User: How does this starting nanobody sit on its target, a bacterial HTH arsR-type domain-containing protein?
Target: MKLKIKDEISEGTASRVAELFNALSDTSRILLLVALLHHERNVGSLAEMARISESAVSHHLRNLRLLHLVRARKQGRQVFYRLDDDHISDLIRSGLDHVQHG
Nanobody: ELQLVESGGGLVQAGGSLTVSCAASGFTFSKHKMHWSRQAPGKERELVATIFISGHTDYADTVKGRFTISRDNAKNTLYLQMNSLKPEDTAMYYCARGPVNPGDSGYWGQGTQVTVSG

Structure prediction before any mutation:
């Protein structure tokens, strides 16, 4: 099996990748994403873990959802959040590994 | 149809070793992080080990150094090698994709029982 790796990407793809990393360039958003690495959590739990208001958490989650970094599901009156897919999980894990080994 | 089928559980003496396996089908196995969770009678299900798409692994403190999670993407199979087993490791072991908690949006197998006596 041979992997074909390209050294060039379109400017549009580069822009979307830049937007993704810009979304991750915030301490509170990183704390929220790490809190979701293994668990679904509601806004209250996330606010406690990130030590910010529920209003701020909701604002971050709205932006993260628009960028497809998290998704929500309703269970009764509660809304639970998870990482959108496992590629996002690996991205966060890699960042953690880098700073912890550096 | 997505299926996760665990096998390899059984009765083992304290200090012994056991490997459990999970056969996955109905999805592209190599593109997902996978985990083992366990549930002892009367207790909440707890995460045991995670293996990421990149191959990085995370372990619960209670099993670190004794258990090894691994995967064979060519065979769509997830493994948990358990060494130095203790009676406290007695539980139903579940192969899973997605969030840890039952009733969440994750996918779970039926489990395989591991009983450590001694």
């Amino acid at each position: 099996m041979k992997l074909k790796i390209k050294d060039e990407i379109s400017e549009g793809t580069a822009s979307r990748v830049a937007e993704l990393f810009n979304a991750l360039s915030d301490t509170s958003r990183i704390l929220l994403l790490v809190a979701l690495l293994h668990h679904e959590r509601n806004v209250g739990s996330l606010a406690e873990m990130a030590r910010i208001s529920e209003s701020a958490v909701s604002h971050h989650l709205r932006n993260l959802r628009l960028l497809h970094l998290v998704r929500a599901r309703k269970q009764g009156r509660q809304v639970f959040y998870r990482l959108d897919d496992d590629h996002i999980s690996d991205l966060i894990r890699s960042g953690l590994d880098h700073v912890q080994h550096g | 149809e997505l299926q996760l089928v665990e096998s390899g559980g059984g009765l083992v003496q304290a200090g012994g070793s056991l490997t459990v396996s999970c056969a996955a089908s109905g999805f592209t196995f190599s593109k997902h992080k996978m985990h083992w969770s366990r549930q002892a009678p009367g207790k909440e299900r707890e995460l045991v080990a995670t293996i990421f798409i990149s191959g990085h692994t995370d372990y619960a403190d209670t099993v670190k150094g004794r258990f090894t999670i691994s995967r064979d993407n060519a065979k769509n199979t997830l493994y948990l090698q358990m060494n130095s087993l203790k009676p406290e490791d007695t539980a139903m072991y579940y192969c899973a994709r997605g969030p840890v908690n039952p009733g969440d949006s994750g996918y779970w197998g039926q489990g395989t029982q591991v009983t450590v006596s001694g």

Advisor: All structures and binding changes here are computed, and none is confirmed by measurement. With each chain numbered sequentially, CDR1 and CDR2 lie against the target's helix from Asp86 to Asp97. CDR3 meets the target's loop from His38 to Glu40, along with Arg73 and Arg82 on its strands. This design is the first baseline.

User: In what direction, if any, would D58L move binding?

Advisor: Sharply downward, by prediction. Asp58 in CDR2 forms a salt bridge with target Arg93. Leucine cannot supply that charge, and the variant has no reliable binding arrangement.

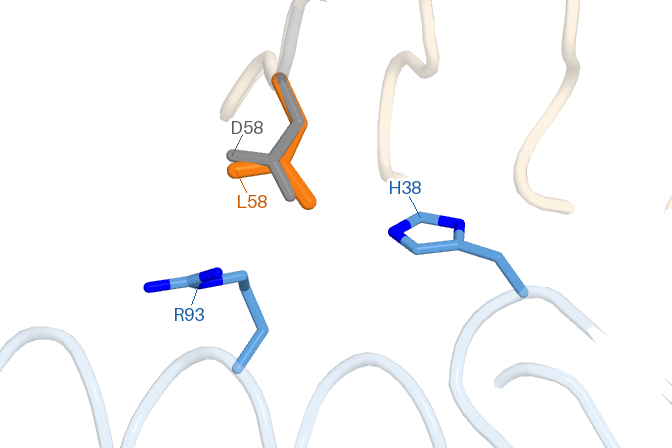
D58L overlaid on the earlier pose, with the old side chain gray, the new one orange, and target His38 and Arg93 blue. In every panel, a dashed line is a polar contact in that particular model; the text goes by what most predictions agree on, which may be fewer bonds.

User: Does H56F sacrifice binding strength?

Advisor: No, predicted strength improves, and H56F joins the baseline. His56 in CDR2 rests against target Arg93 and hydrogen-bonds to target Asp97. Phenylalanine gives up the bond but lies across the target's Arg93, Ser94 and Asp97, suggesting that covering this helix surface matters more.

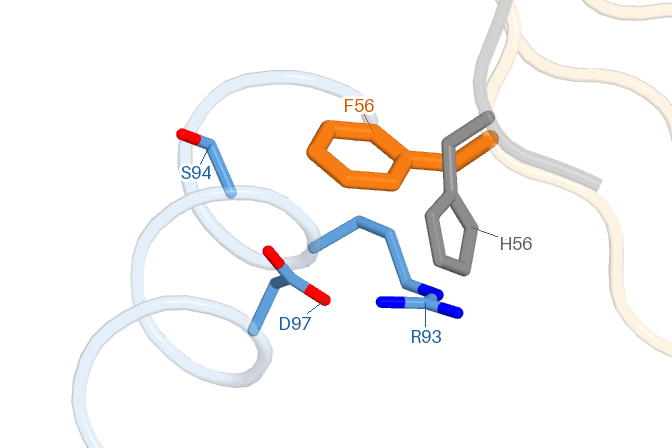
H56F beside target Arg93, Ser94 and Asp97.

User: Does D58Y lose or gain affinity relative to that baseline?

Advisor: It loses predicted affinity and is dropped. Tyrosine still touches target His38, but lacks the aspartate's hydrogen bond to it and the salt bridge to target Arg93. Packing alone seems a poor substitute.

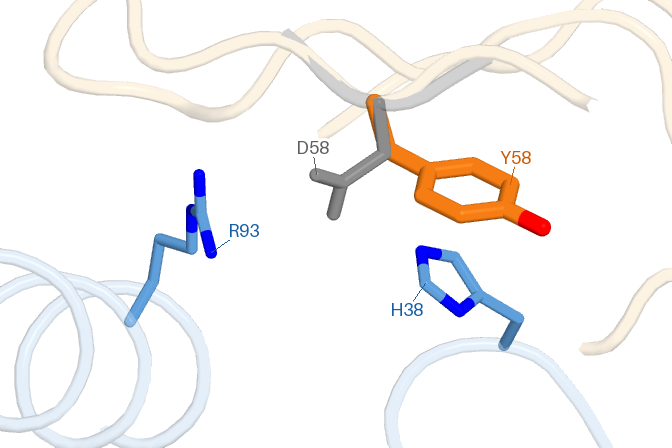
D58Y beside target His38 and Arg93.

User: Which way would F52Q move binding?

Advisor: Far downward in the predictions. Phe52 in CDR2 presses against the target's Ser89, Asp90 and Arg93. Flexible, polar glutamine probably cannot replace that flat face, and no trustworthy pose emerges.

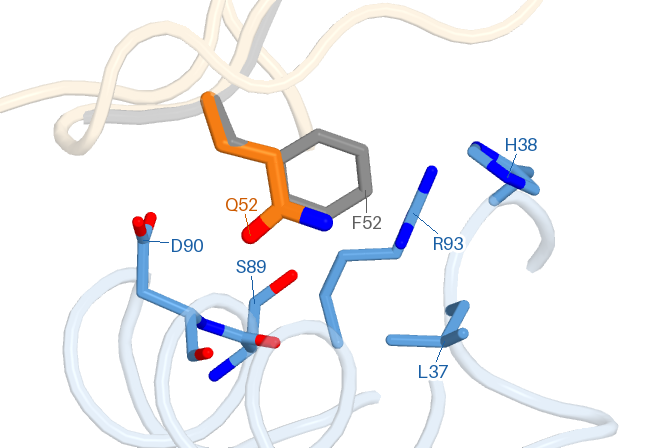
F52Q on the earlier pose, near target Ser89, Asp90 and Arg93.

User: Does K33R cost binding strength?

Advisor: Yes, the predicted cost is large. Lys33 in CDR1 hydrogen-bonds to target Ser89 and the backbone of target Leu37, while its own backbone bonds to target Asp86. Arginine keeps the charge but leaves the pose uncertain, perhaps because its broader tip does not fit.

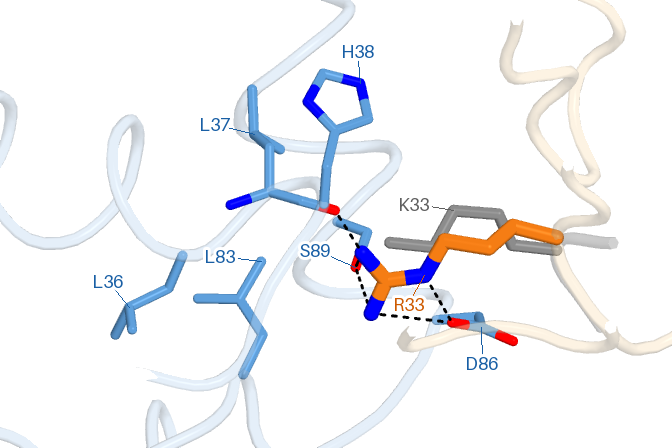
K33R among target Leu37, Asp86 and Ser89.

User: Is affinity lost or gained with V100A?

Advisor: A gain is predicted, so the mutation is carried forward. Val100 in CDR3 pairs backbone to backbone with target His38. Alanine keeps that bond, adds another to target Glu40 and touches target His39, although binder Ser105 loses a hydrogen bond to that glutamate. A smaller side chain may let the two loops fit together better.

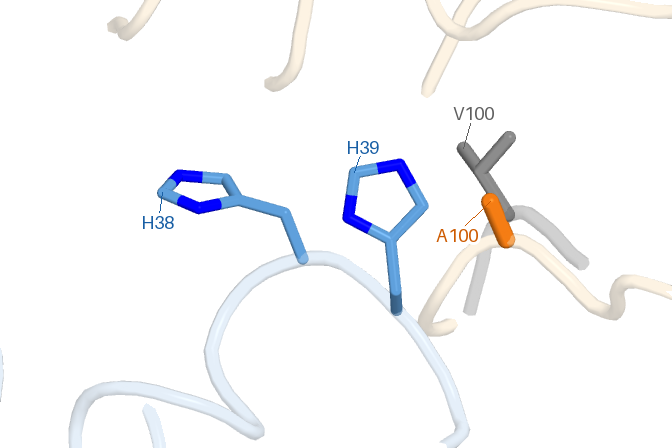
V100A beside target His38 and His39.

User: Where would N101W take binding?

Advisor: Steeply downward, as modelled. Asn101 in CDR3 leans on target Glu40, whereas tryptophan finds no lasting contact. The nanobody shifts and loses packing on the target's His38 and His39, possibly to accommodate the bulky ring.

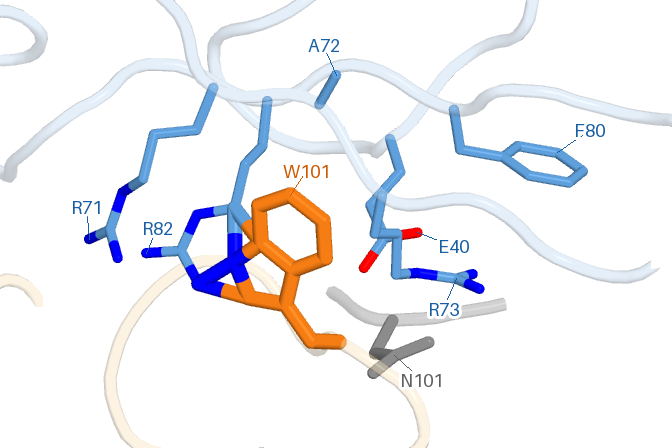
N101W with the old binder overlaid on the new pose, near target Glu40, Arg73 and Arg82.

User: Does I53S sacrifice strength?

Advisor: Yes, predicted strength falls greatly. Ile53 in CDR2 nestles against the target's Asp86, His87 and Asp90, bonding to the last through its backbone. Serine could make that bond too, yet gives no dependable pose, which points to the missing nonpolar bulk.

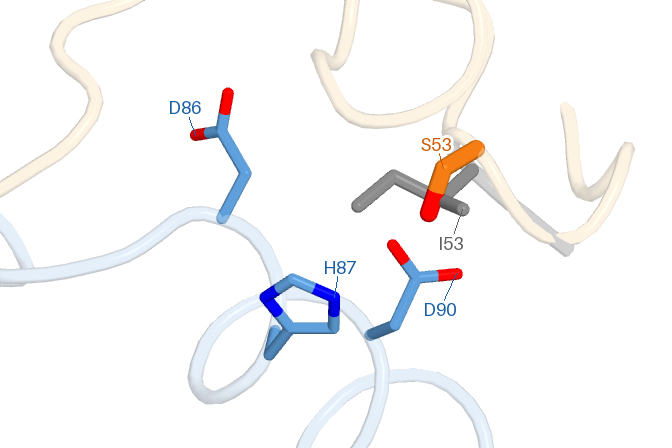
I53S on the earlier pose, near target Asp86, His87 and Asp90.

User: Does the F52L variant lose or gain affinity?

Advisor: It is predicted to lose heavily, with no convincing placement. In this baseline, binder Phe52 reaches the target's Leu37 and His38 as well as Ser89, Asp90 and Arg93. Leucine is also hydrophobic, so the ring's size and shape probably matter.

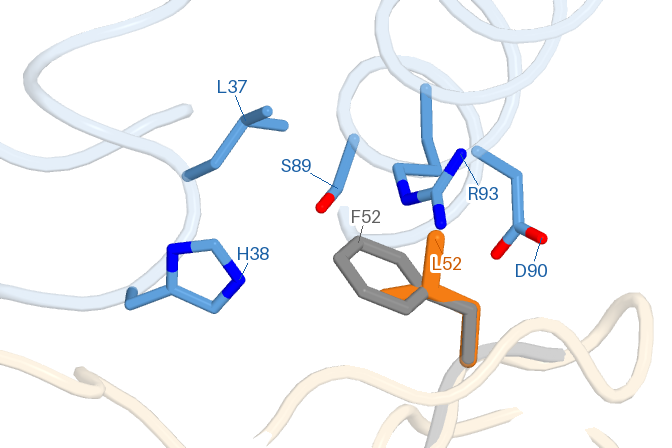
F52L on the earlier pose, near target Leu37, His38 and Arg93.

User: In what direction would P99E move binding?

Advisor: Downward, by prediction. Pro99 in CDR3 touches the target's His39 and Arg82. Glutamate adds a salt bridge to that arginine and a hydrogen bond to the backbone of target Glu40, but binder Ala100 loses its contacts with target His39 and Glu40. Proline may be holding the loop in a useful shape.

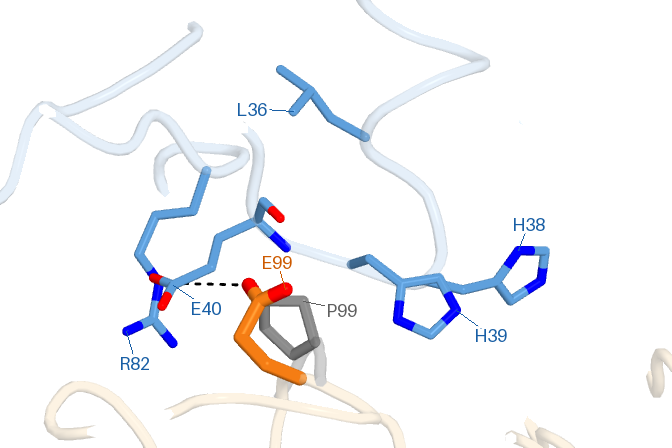
P99E near target His39, Glu40 and Arg82.

User: Does D104G give up binding strength?

Advisor: No, computed strength improves, and D104G enters the baseline. Asp104 in CDR3 only grazes the target's Arg73 and Gln75, and glycine makes similarly faint contact. Elsewhere some packing is traded, and binder Thr50 gains a hydrogen bond to target His38. Glycine may relax the loop or ease repulsion from target Glu40, which lies near the aspartate in the starting design.

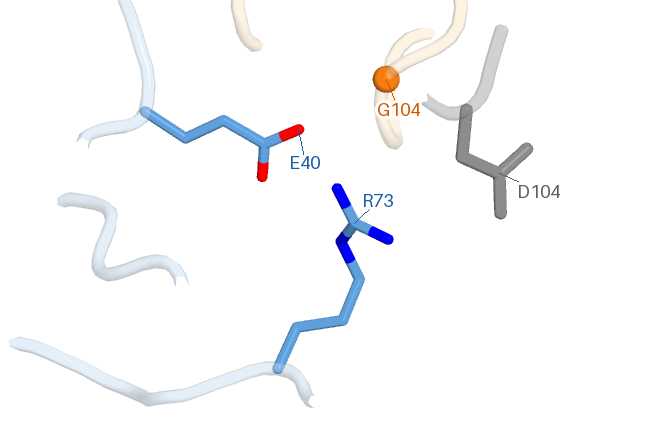
D104G near target Glu40 and Arg73.

User: Against that baseline, does I53H lose or gain affinity?

Advisor: It loses much predicted affinity, and its placement is doubtful. Histidine's polar ring presumably cannot copy isoleucine's fit against the target's Asp86, His87 and Asp90, so bulk alone seems insufficient.

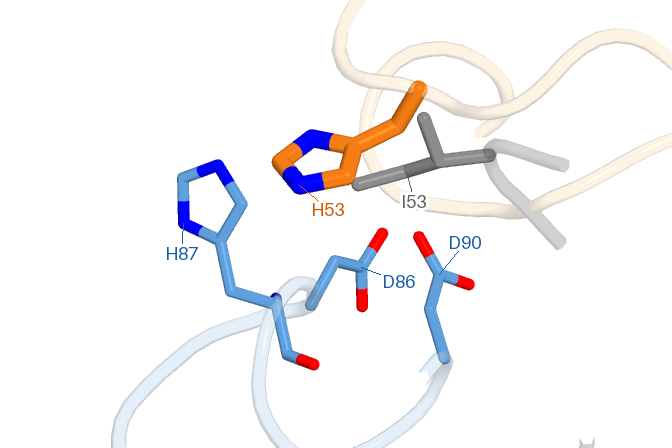
I53H beside target Asp86, His87 and Asp90.

User: Which way does F52Q move binding on this round's baseline?

Advisor: Far downward again, in the predictions. The ring's packing against the target's His38, Ser89, Asp90 and Arg93 is removed, and no credible pose results despite the CDR3 mutations.

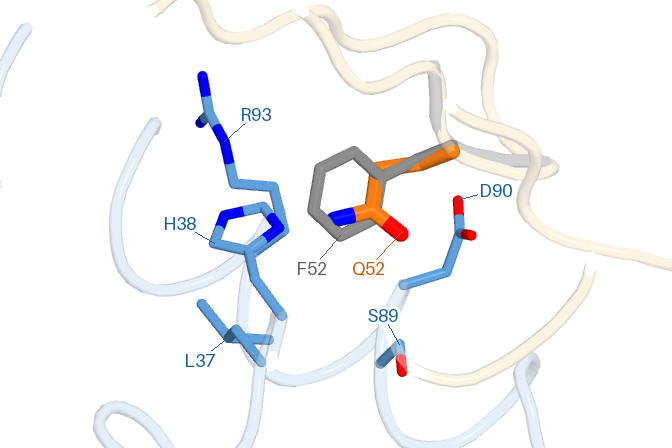
F52Q overlaid on the earlier pose, by target His38, Ser89, Asp90 and Arg93.

User: Does F52Y sacrifice strength?

Advisor: Yes, a large loss is expected. Tyrosine retains the ring that meets target His38 and the helix, yet cannot be placed reliably. There may be no room for its hydroxyl.

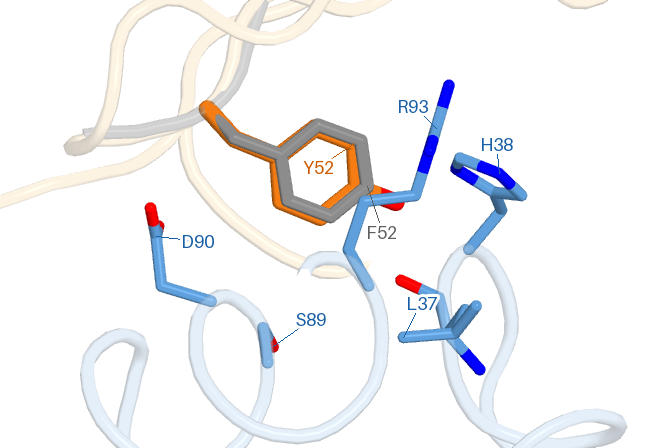
F52Y on the earlier pose, near target His38, Ser89 and Arg93.

User: Is affinity lost or gained with F52N?

Advisor: A severe loss is predicted, again without a settled pose. Short, polar asparagine is unlikely to span from target His38 to target Arg93 as phenylalanine does.

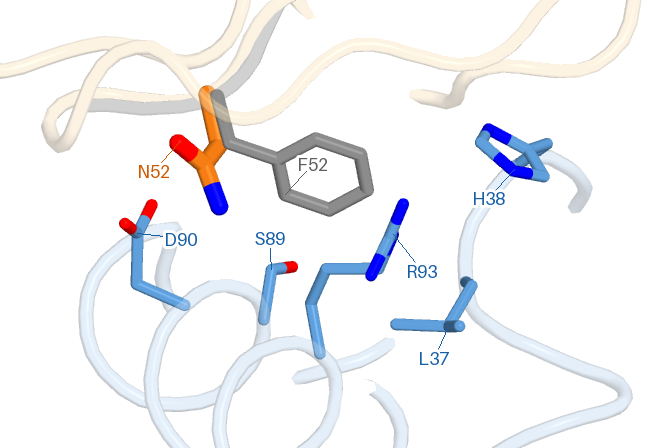
F52N on the earlier pose, near target His38, Asp90 and Arg93.

User: In what direction would N101G shift binding?

Advisor: Downward, as computed. Binder Asn101 now lies against the target's His39 and Glu40 and bonds to the latter's backbone. Glycine merely brushes them, and binder His32 and Thr50 also lose hydrogen bonds. New contacts from binder Ala100 and Pro102 apparently do not compensate.

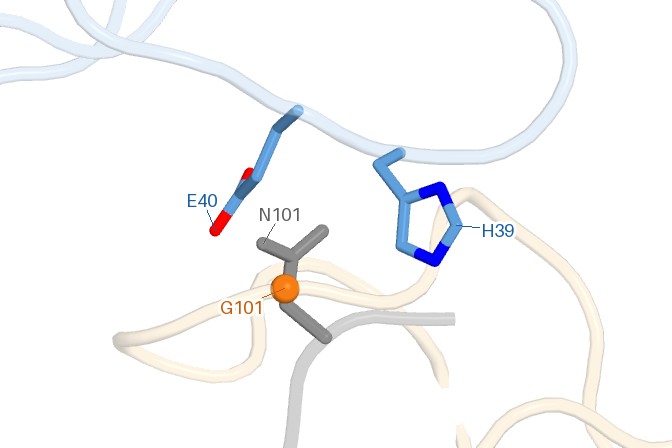
N101G beside target His39 and Glu40.

User: Does G104R cost binding strength?

Advisor: Yes, predicted strength drops sharply. Binder Gly104 skims the target's Glu40 and Arg73, while the arginine variant has no reliable pose, so contacts cannot settle the cause. As with aspartate, a side chain here may restrict the loop.

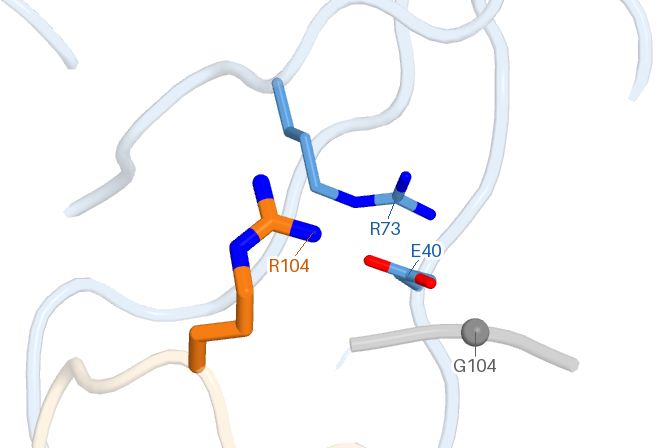
G104R on the earlier pose, near target Glu40 and Arg73.

User: Which design ranks highest overall?

Advisor: The one carrying H56F+V100A+D104G, which has a confidently modelled interface and is predicted to bind far better than the start.
Its sequence: ELQLVESGGGLVQAGGSLTVSCAASGFTFSKHKMHWSRQAPGKERELVATIFISGFTDYADTVKGRFTISRDNAKNTLYLQMNSLKPEDTAMYYCARGPANPGGSGYWGQGTQVTVSG

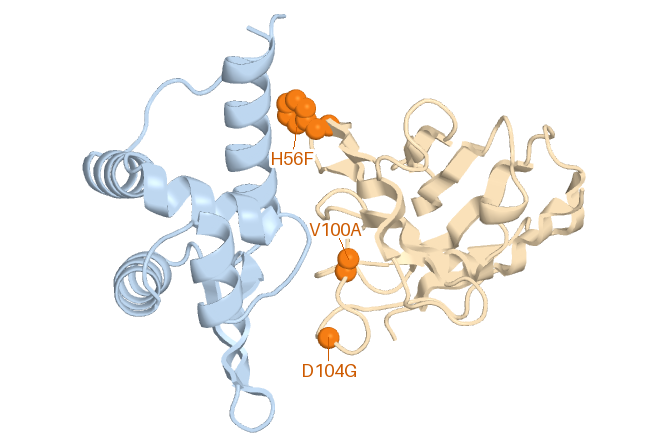
The whole final complex, with the target pale blue, the binder pale orange and the side chains that differ from the start as orange spheres.

User: What does this target want from a binder?

Advisor: Along the target's helix, the predictions favor a close fit from the binder's Lys33, Phe52 and Ile53: a slender charged chain, a plain aromatic ring and a branched nonpolar group. Even similar replacements, such as arginine at 33 or tyrosine at 52, fare badly. Around target Arg93, they favor binder Phe56 for packing and binder Asp58 for a salt bridge.

Against the target's His38 to Glu40 loop, they favor a compact CDR3 that makes backbone hydrogen bonds, with rigid Pro99, small Ala100, polar Asn101 and Gly104. In the binder, they argue against removing the charge at 58, putting glutamate at 99, making 101 very large or very small, and placing either charge at 104.